Redesigning an antibody against a bacterial putative transcriptional regulator

The target is a putative transcriptional regulator from bacteria: MASRPSTKKTSAGEALGLKLLQSVREMKAGQAARTTKVEPNEVVQARENTGLSQAQFAEALSISKRTLQEWEQGRRSPSGAAQTLIRIAMKHPEIVREALA

The starting antibody Fv, numbered sequentially along each chain, is: VH: QVQLPESGPRLVKPSETLSLTCSVSGESISSSRRLYTWIRQHPGKGLEWIGNILNTGLTNYSPSLKTRLTISIDTSKNQFYLRLNSATAADTAVYYCARALEVDVRGESLFSGMDVWGQGTTVTVSS VL: DIVMTQSPLSLPVTPGEPASISCRSSQSLDEDDPDNDLDWYLQKPGQSPQLLIYLASNRASGVPDRFSGSGSGTYFTLKISRVEAEDVGVYYCMQETYLPYTFGQGTKVEIK

Predicted structure:
């Protein structure tokens, strides 16, 4: 089965899309002003805001559990798109939970 | 060149706290991302990883030691520390501090390997 | 805890000949992603350990090119193409993939 669409996706999906667009705009404005890296405690807090386990959070973000563990341990430093995803998860944990479909 | 001399008491009584200092010279703890590690080597045996600390204060501990273990850092003194409470004879070992090598893997920063080690300090836990 | 098992435990060598040490992990070090975070160290008599290889195959700065590392998953090898007298000591592998990080039991290399 390729997918299972929802009959209510139009209004819920539109609201989710608007939240994501707003979050990306806010991130780009802050990123242009300073180059702030995501710290390990921010990764943990983003995951805890979703209520997901490390395995679930990694699945929702399409990363390996090992990568997430290394970010939380401080052994690996997230870069580029990974930083943006973590900041979105911090502000909008519901988006991350919905990605686990 | 970076050096990591260990210091602290060589004899610790059972039930007391084992406390060690690693003094970092030749680099600043706070100038960039840094990961420092404590390792011990039991008499006539191999090496055991104890835990590590980022220069920001974040720690990871060996689960077998976690309930007794504190690793801390003082960037103003350029030092990091090991405290192991409730010492027993099983804690008798040579203690090393070490610095992780920072490498680039596919555009991401990763700590892999310990490229600088202290000379080691022997701690004996005995009455 | 991941158990790292080295073979052989004792390796007498003749200078000028090759040597090989293996390290086996009780769990795959590349199951979740391709990075095999496996180190090799040499502890010369009376000295602290020194890094030889990181990420299974990369030589640390200043390590002679006669040392090479290879392997993936659960099986790793350190090779010395031509052993020199200064290469004696105890060699350790260490996995830095999953906490707690663990060392092999060591391989003592000595001149015959």
């Amino acid at each position: 089965m390729a997918s299972r669409p929802s009959t209510k996706k139009t209004s819920a999906g539109e609201a989710l899309g608007l939240k994501l667009l707003q979050s990306v705009r806010e991130m780009k404005a802050g990123q242009a002003a300073r180059t702030t890296k995501v710290e390990p405690n921010e990764v943990v807090q983003a995951r805890e805001n979703t209520g997901l386990s490390q395995a679930q959070f990694a699945e929702a973000l399409s990363i390996s559990k090992r990568t997430l563990q290394e970010w939380e341990q401080g052994r690996r430093s997230p870069s580029g798109a990974a930083q943006t995803l973590i900041r979105i998860a911090m502000k909008h944990p519901e988006i991350v939970r919905e990605a686990l479909a | 060149q970076v050096q990591l001399p260990e210091s602290g008491p060589r004899l610790v009584k059972p039930s007391e706290t084992l406390s060690l200092t690693c003094s970092v010279s030749g680099e600043s703890i706070s100038s960039s991302r840094r990961l420092y590690t404590w390792i011990r080597q039991h008499p006539g045996k191999g090496l055991e990883w104890i835990g590590n600390i980022l220069n920001t204060g974040l720690t990871n501990y060996s689960p077998s030691l976690k309930t007794r273990l504190t690793i801390s850092i003082d960037t103003s003194k350029n030092q990091f520390y090991l405290r192991l409470n409730s010492a027993t004879a099983a804690d008798t070992a040579v203690y090393y501090c070490a610095r992780a090598l920072e490498v680039d893997v596919r555009g991401e920063s990763l700590f892999s390997g310990m490229d600088v080690w202290g000379q080691g300090t022997t701690v004996t836990v005995s009455s | 805890d991941i158990v790292m098992t080295q073979s052989p435990l004792s390796l007498p060598v003749t200078p000028g000949e090759p040597a090989s040490i293996s390290c086996r992990s009780s769990q795959s070090l590349d199951e979740d992603d391709p990075d095999n975070d496996l180190d090799w160290y040499l502890q010369k008599p009376g000295q602290s350990p020194q890094l030889l290889i990181y990420l299974a195959s990369n030589r640390a700065s200043g390590v002679p090119d006669r040392f090479s590392g290879s392997g993936s998953g659960t099986y790793f090898t350190l090779k010395i193409s031509r052993v020199e007298a200064e290469d004696v000591g105890v060699y350790y592998c260490m996995q830095e993939t999953y906490l707690p990080y663990t060392f092999g039991q060591g391989t003592k290399v000595e001149i015959k």

All structures and binding effects described here are computed predictions, and none has been measured in a laboratory.

The first step, heavy-chain N60Q in CDR-H2, sends computed binding sharply down. The asparagine rests against target Q73 and hydrogen-bonds to its backbone. Glutamine carries the same amide one carbon farther out, which may spoil the fit, but the variant cannot be placed reliably on the target.

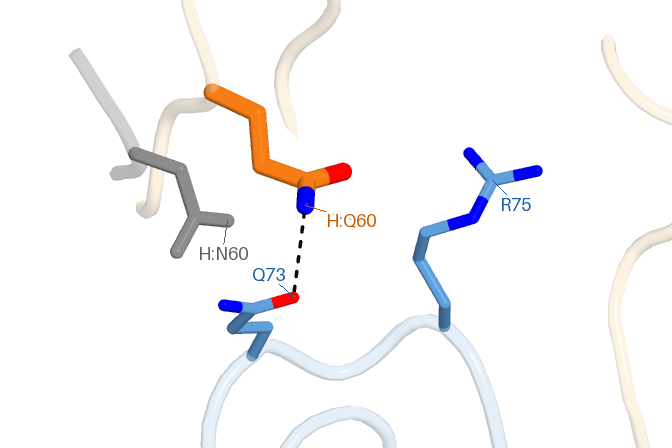
Heavy-chain N60Q, with the old side chain in gray, the new one in orange, and target Q73 and R75 in blue. Each close-up shows one of several predicted models, with close polar atoms joined by dashes; the description keeps to bonds found in a majority of the models.

Heavy-chain R33Q, in CDR-H1, is predicted to impair binding. Arginine hydrogen-bonds to the backbone of target G74, whereas the shorter glutamine bonds to target S77. Light-chain L29 and D35 also lose their backbone hydrogen bonds to target R66, suggesting that the disturbance spreads across the interface.

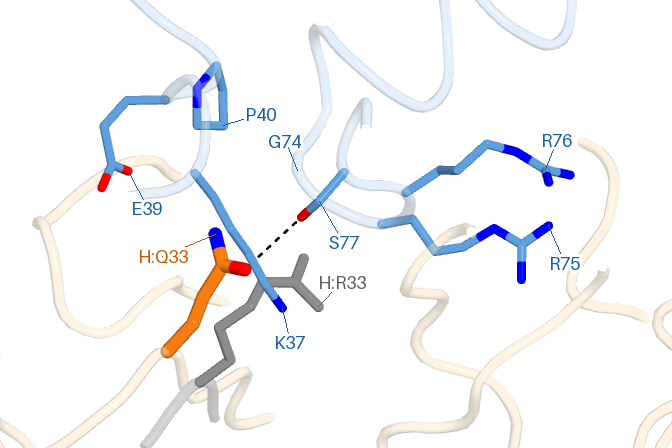
Heavy-chain R33Q, with nearby target residues including G74 and S77.

Heavy-chain S109P + light-chain D30W + light-chain Y101R is predicted to diminish binding. The proline keeps the backbone hydrogen bond to target S77, and position 30 only grazes target R66 either way. The new arginine puts a positive charge beside target R75, where tyrosine had packed. Repulsion is plausible, although this step cannot separate the replacements.

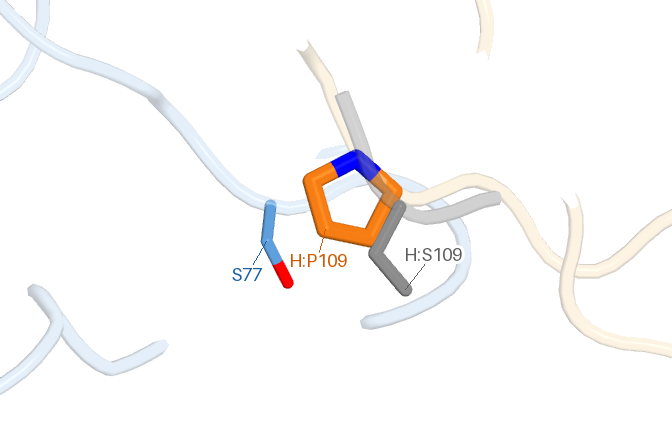
Heavy-chain S109P beside target S77.

With light-chain D35E, in CDR-L1, computed binding goes up. Both acids form a salt bridge with target R76 and a backbone hydrogen bond to target R66, while light-chain Y101 gains a hydrogen bond to target Q73. Glutamate's extra reach may let the charges pair more comfortably. This becomes the best design so far.

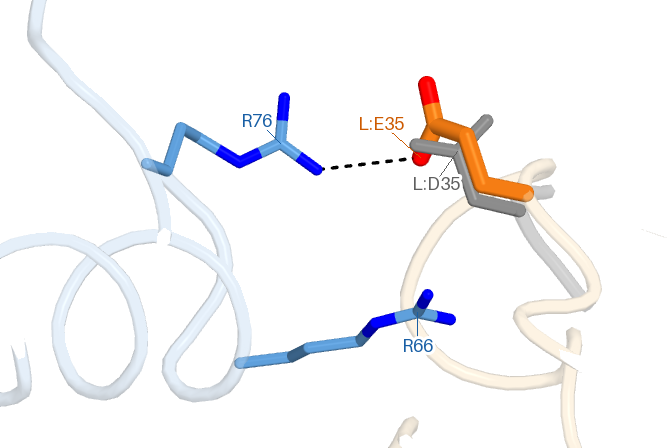
Light-chain D35E with target R66 and R76.

Heavy-chain E108L + heavy-chain S112E + light-chain E35Q is predicted to impair binding severely. In CDR-H3, E108 forms a salt bridge with target R76 and hydrogen-bonds to target W71 and the S79 backbone, while S112 only brushes target R75. No dependable complex emerges for the variant. Taking the E108 and E35 charges away from R76 is a possible cause.

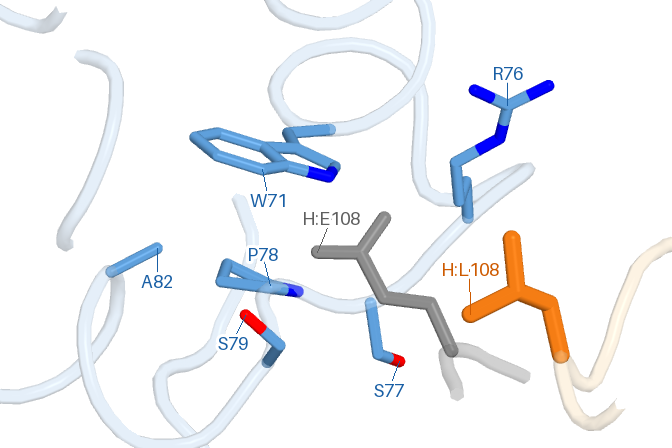
Heavy-chain E108L, with target residues including W71, R76 and S79.

Heavy-chain N60S makes computed binding go down steeply. The small serine hardly reaches target Q73, so the hydrogen bond to that backbone disappears. Light-chain L99 and Y101 lose their Q73 contacts too, which suggests that asparagine helps hold this patch together in the present design.

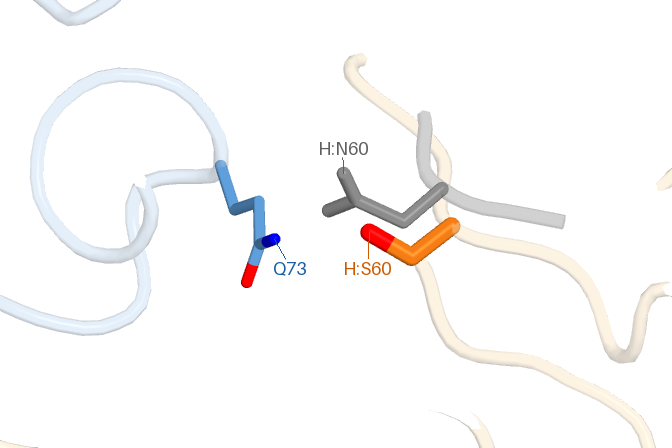
Heavy-chain N60S beside target Q73.

Heavy-chain L58Y + heavy-chain L110A + light-chain D37G is predicted to boost binding. In CDR-H2, tyrosine keeps leucine's contacts with target P40 and Q73, extends to N41 and E72, and hydrogen-bonds to the E72 backbone, as a leucine side chain cannot. In CDR-H3, alanine still touches target R76 but gives up R75, and glycine in CDR-L1 removes a salt bridge to R75.

Nearby, heavy-chain R33 gains a hydrogen bond to target S77, heavy-chain V105 settles against target R76, and light-chain D33 takes over from E35 in pairing with R76. This step alone cannot apportion the credit, and all three replacements are carried forward.

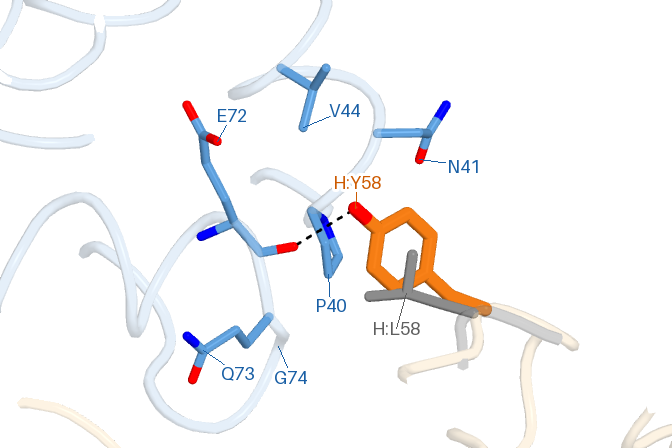
Heavy-chain L58Y, with target residues including P40, N41, E72 and Q73.

On this background, heavy-chain N60S is predicted to improve binding, and it joins the best design so far. Serine again gives up the hydrogen bond to target Q73. This time, however, light-chain L99 keeps its Q73 contact and adds target R75, and the light-chain T97 backbone bonds to R75. Light-chain Y101 loses hydrogen bonds, so the contacts do not fully explain the gain. Perhaps heavy-chain Y58 now secures this region and makes asparagine dispensable.

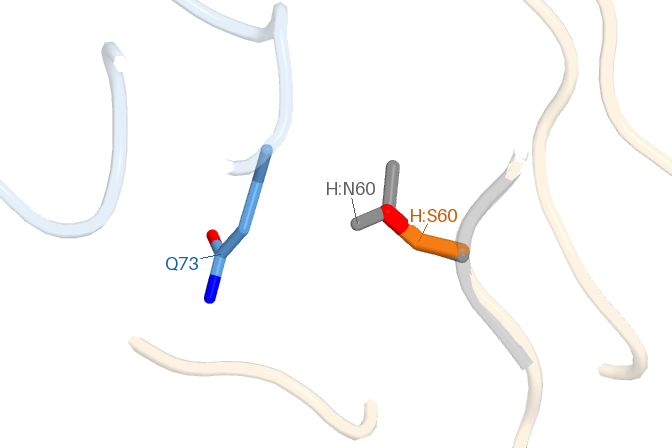
Heavy-chain N60S with target Q73.

Heavy-chain A110L, which restores the original leucine, brings computed binding down. Either residue lies against target R76, but with leucine, heavy-chain V105 loses its R76 contact and heavy-chain R33 its bond to target S77. The small alanine appears to leave its neighbors room to engage, and it stays.

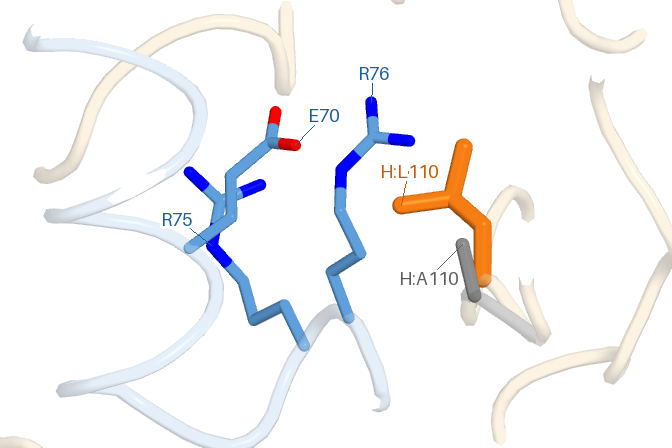
Heavy-chain A110L with target E70, R75 and R76.

Light-chain Y101W, in CDR-L3, is predicted to diminish binding greatly. Tyrosine packs against target R75, whereas tryptophan finds no consistent contact with the target. Aromatic rings generally pair well with arginine, but the larger double ring may not fit here.

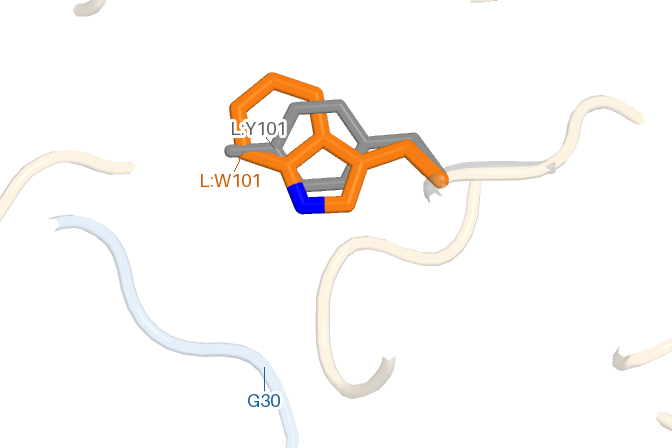
Light-chain Y101W with target G30, the earlier binder overlaid on the variant's pose.

With light-chain Y98E, also in CDR-L3, computed binding goes far down. Tyrosine lies against target R66, and glutamate makes no lasting contact despite its complementary charge. Heavy-chain E108 also loses its salt bridge to target R76, and new contacts with target R75 do not compensate. This position seems to need a packing surface more than a charge.

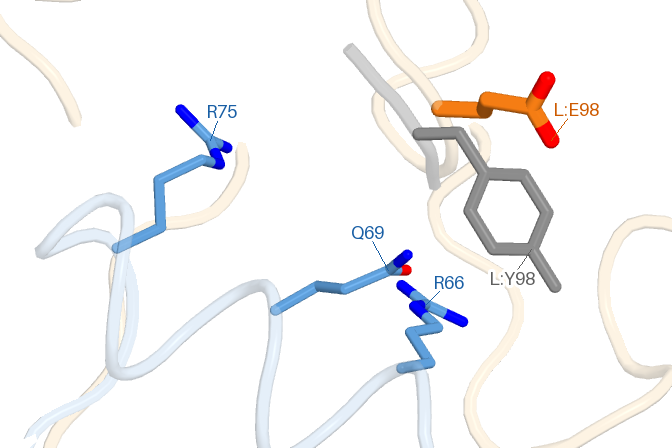
Light-chain Y98E with target R66, Q69 and R75.

Next door, light-chain L99V is predicted to impair binding badly. Leucine touches both target Q73 and R75. Valine is shorter and branches closer to the backbone, so it may fail to span them, though its modelled placement is too uncertain to tell.

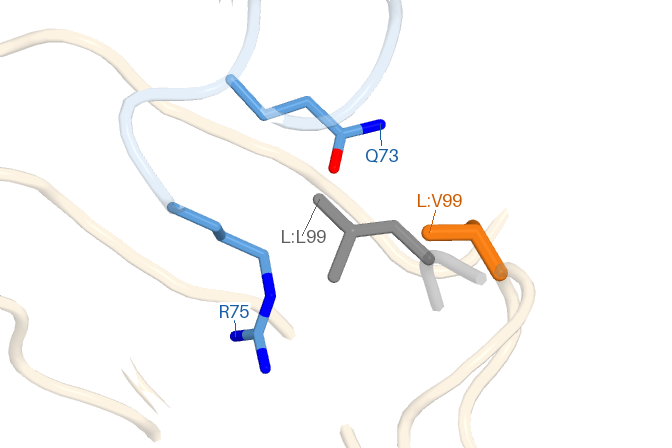
Light-chain L99V with target Q73 and R75.

Heavy-chain Y58F + heavy-chain F111V + light-chain L99W drives computed binding steeply down. The replacements remove the tyrosine hydroxyl that probably bonds to target E72, take a ring away from target R75, and add bulk beside target Q73 and R75. Any of these could matter, and there is no trustworthy structure to distinguish them.

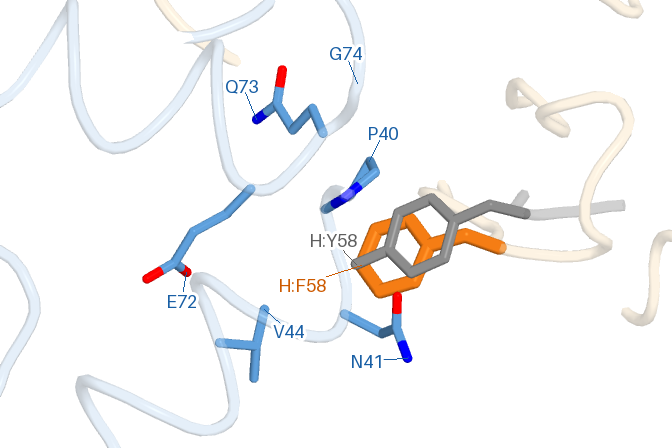
Heavy-chain Y58F, with target residues including P40, E72 and Q73.

Heavy-chain L54K + light-chain E35V + light-chain T97L is predicted to diminish binding severely. Beforehand, L54 sits against target P40 and G74, the E35 backbone bonds to target R66, and T97 contacts target R66 and R75. The variant's arrangement is unresolved. A charge at a packing position or crowding near R66 might be responsible.

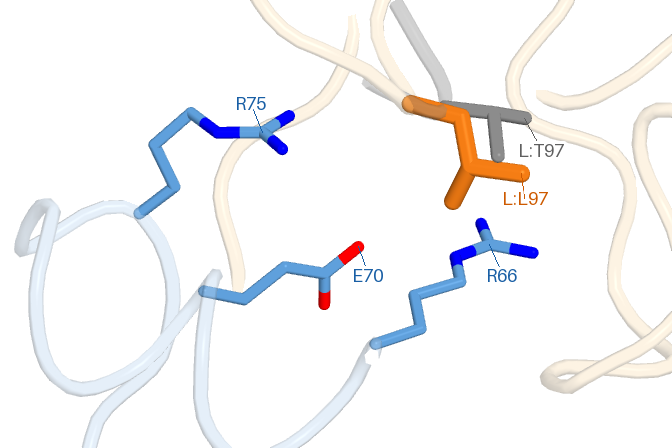
Light-chain T97L with target R66, E70 and R75, the variant overlaid on the earlier design's pose.

Light-chain L29Q, in CDR-L1, leaves computed binding about the same. Both residues hydrogen-bond to target R66 through their backbone, which probably explains why the side chain matters little. The best design so far keeps leucine.

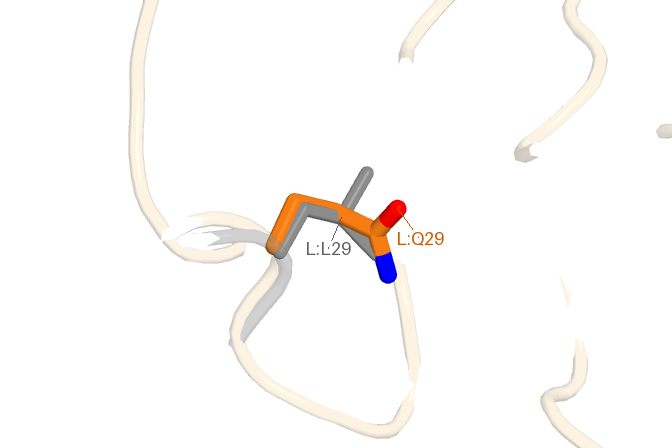
Light-chain L29Q, with no target residue near enough to be drawn.

Light-chain T97W, in CDR-L3, is predicted to impair binding greatly. Threonine nestles against target R66 while its backbone bonds to target R75. Tryptophan may be too bulky for that space, although the prediction yields no reliable complex to inspect.

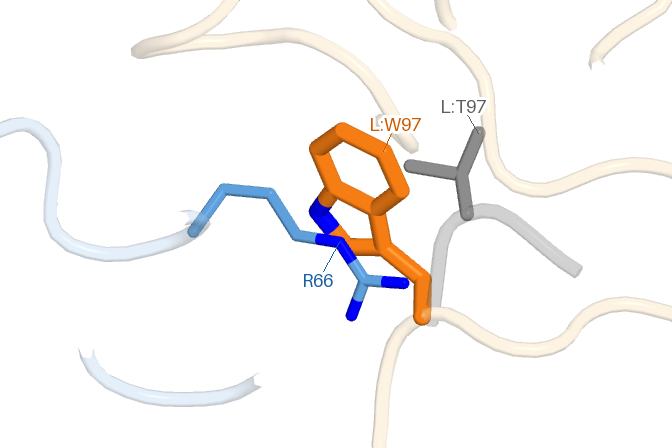
Light-chain T97W beside target R66.

With light-chain Y98F, computed binding is essentially unchanged. Tyrosine's packing against target R66 gives way to glancing contacts with R66, Q69 and R75. Set beside the glutamate result, this suggests that the ring matters more than its hydroxyl. Tyrosine is retained.

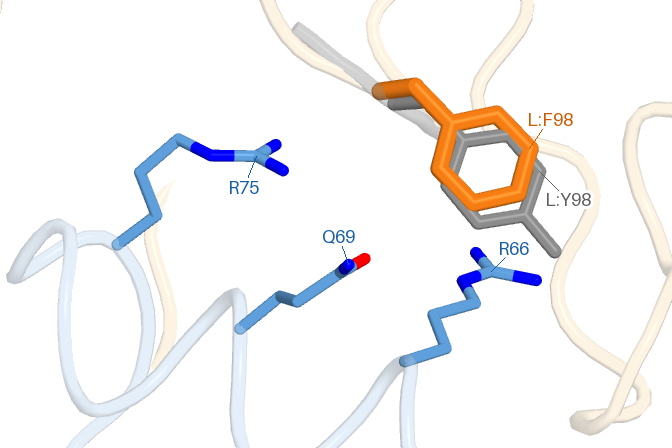
Light-chain Y98F with target R66, Q69 and R75.

The best design overall carries heavy-chain L58Y + N60S + L110A and light-chain D35E + D37G, and its predicted binding is far better than that of the starting antibody. Its sequence is: VH: QVQLPESGPRLVKPSETLSLTCSVSGESISSSRRLYTWIRQHPGKGLEWIGNILNTGYTSYSPSLKTRLTISIDTSKNQFYLRLNSATAADTAVYYCARALEVDVRGESAFSGMDVWGQGTTVTVSS VL: DIVMTQSPLSLPVTPGEPASISCRSSQSLDEDDPENGLDWYLQKPGQSPQLLIYLASNRASGVPDRFSGSGSGTYFTLKISRVEAEDVGVYYCMQETYLPYTFGQGTKVEIK

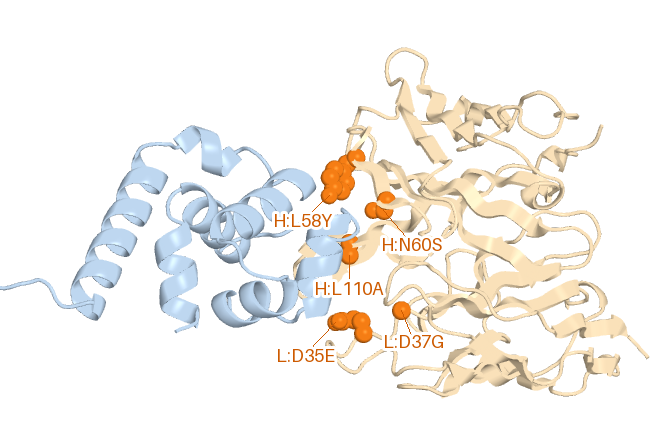
The final complex, with the target in pale blue, the antibody in pale orange, and side chains that differ from the start as orange spheres.

The predictions favor a binder that grips the target from W71 to S79, with further support at P40 and R66. Heavy-chain S109 and F111 pair backbone to backbone with target S77 and R75, and acidic heavy-chain E108 meets target R76. Around them, the favored heavy-chain residues are arginine at 33, a small alanine at 110, and leucine at 54 and tyrosine at 58 against target P40, though these last two were only changed alongside other replacements. Heavy-chain position 60 depends on context, with serine favored only after the step that introduces Y58.

On the light chain, the predictions favor glutamate at 35 and close packing around target R66 and R75: a compact threonine at 97, an aromatic ring at 98, leucine at 99 and tyrosine at 101. They disfavor tryptophan at 97 or 101, a shorter side chain at 99, and an acid in place of the ring at 98. Less directly, the combined steps argue against placing a positive charge beside target R75 or stripping target R76 of its acidic partners.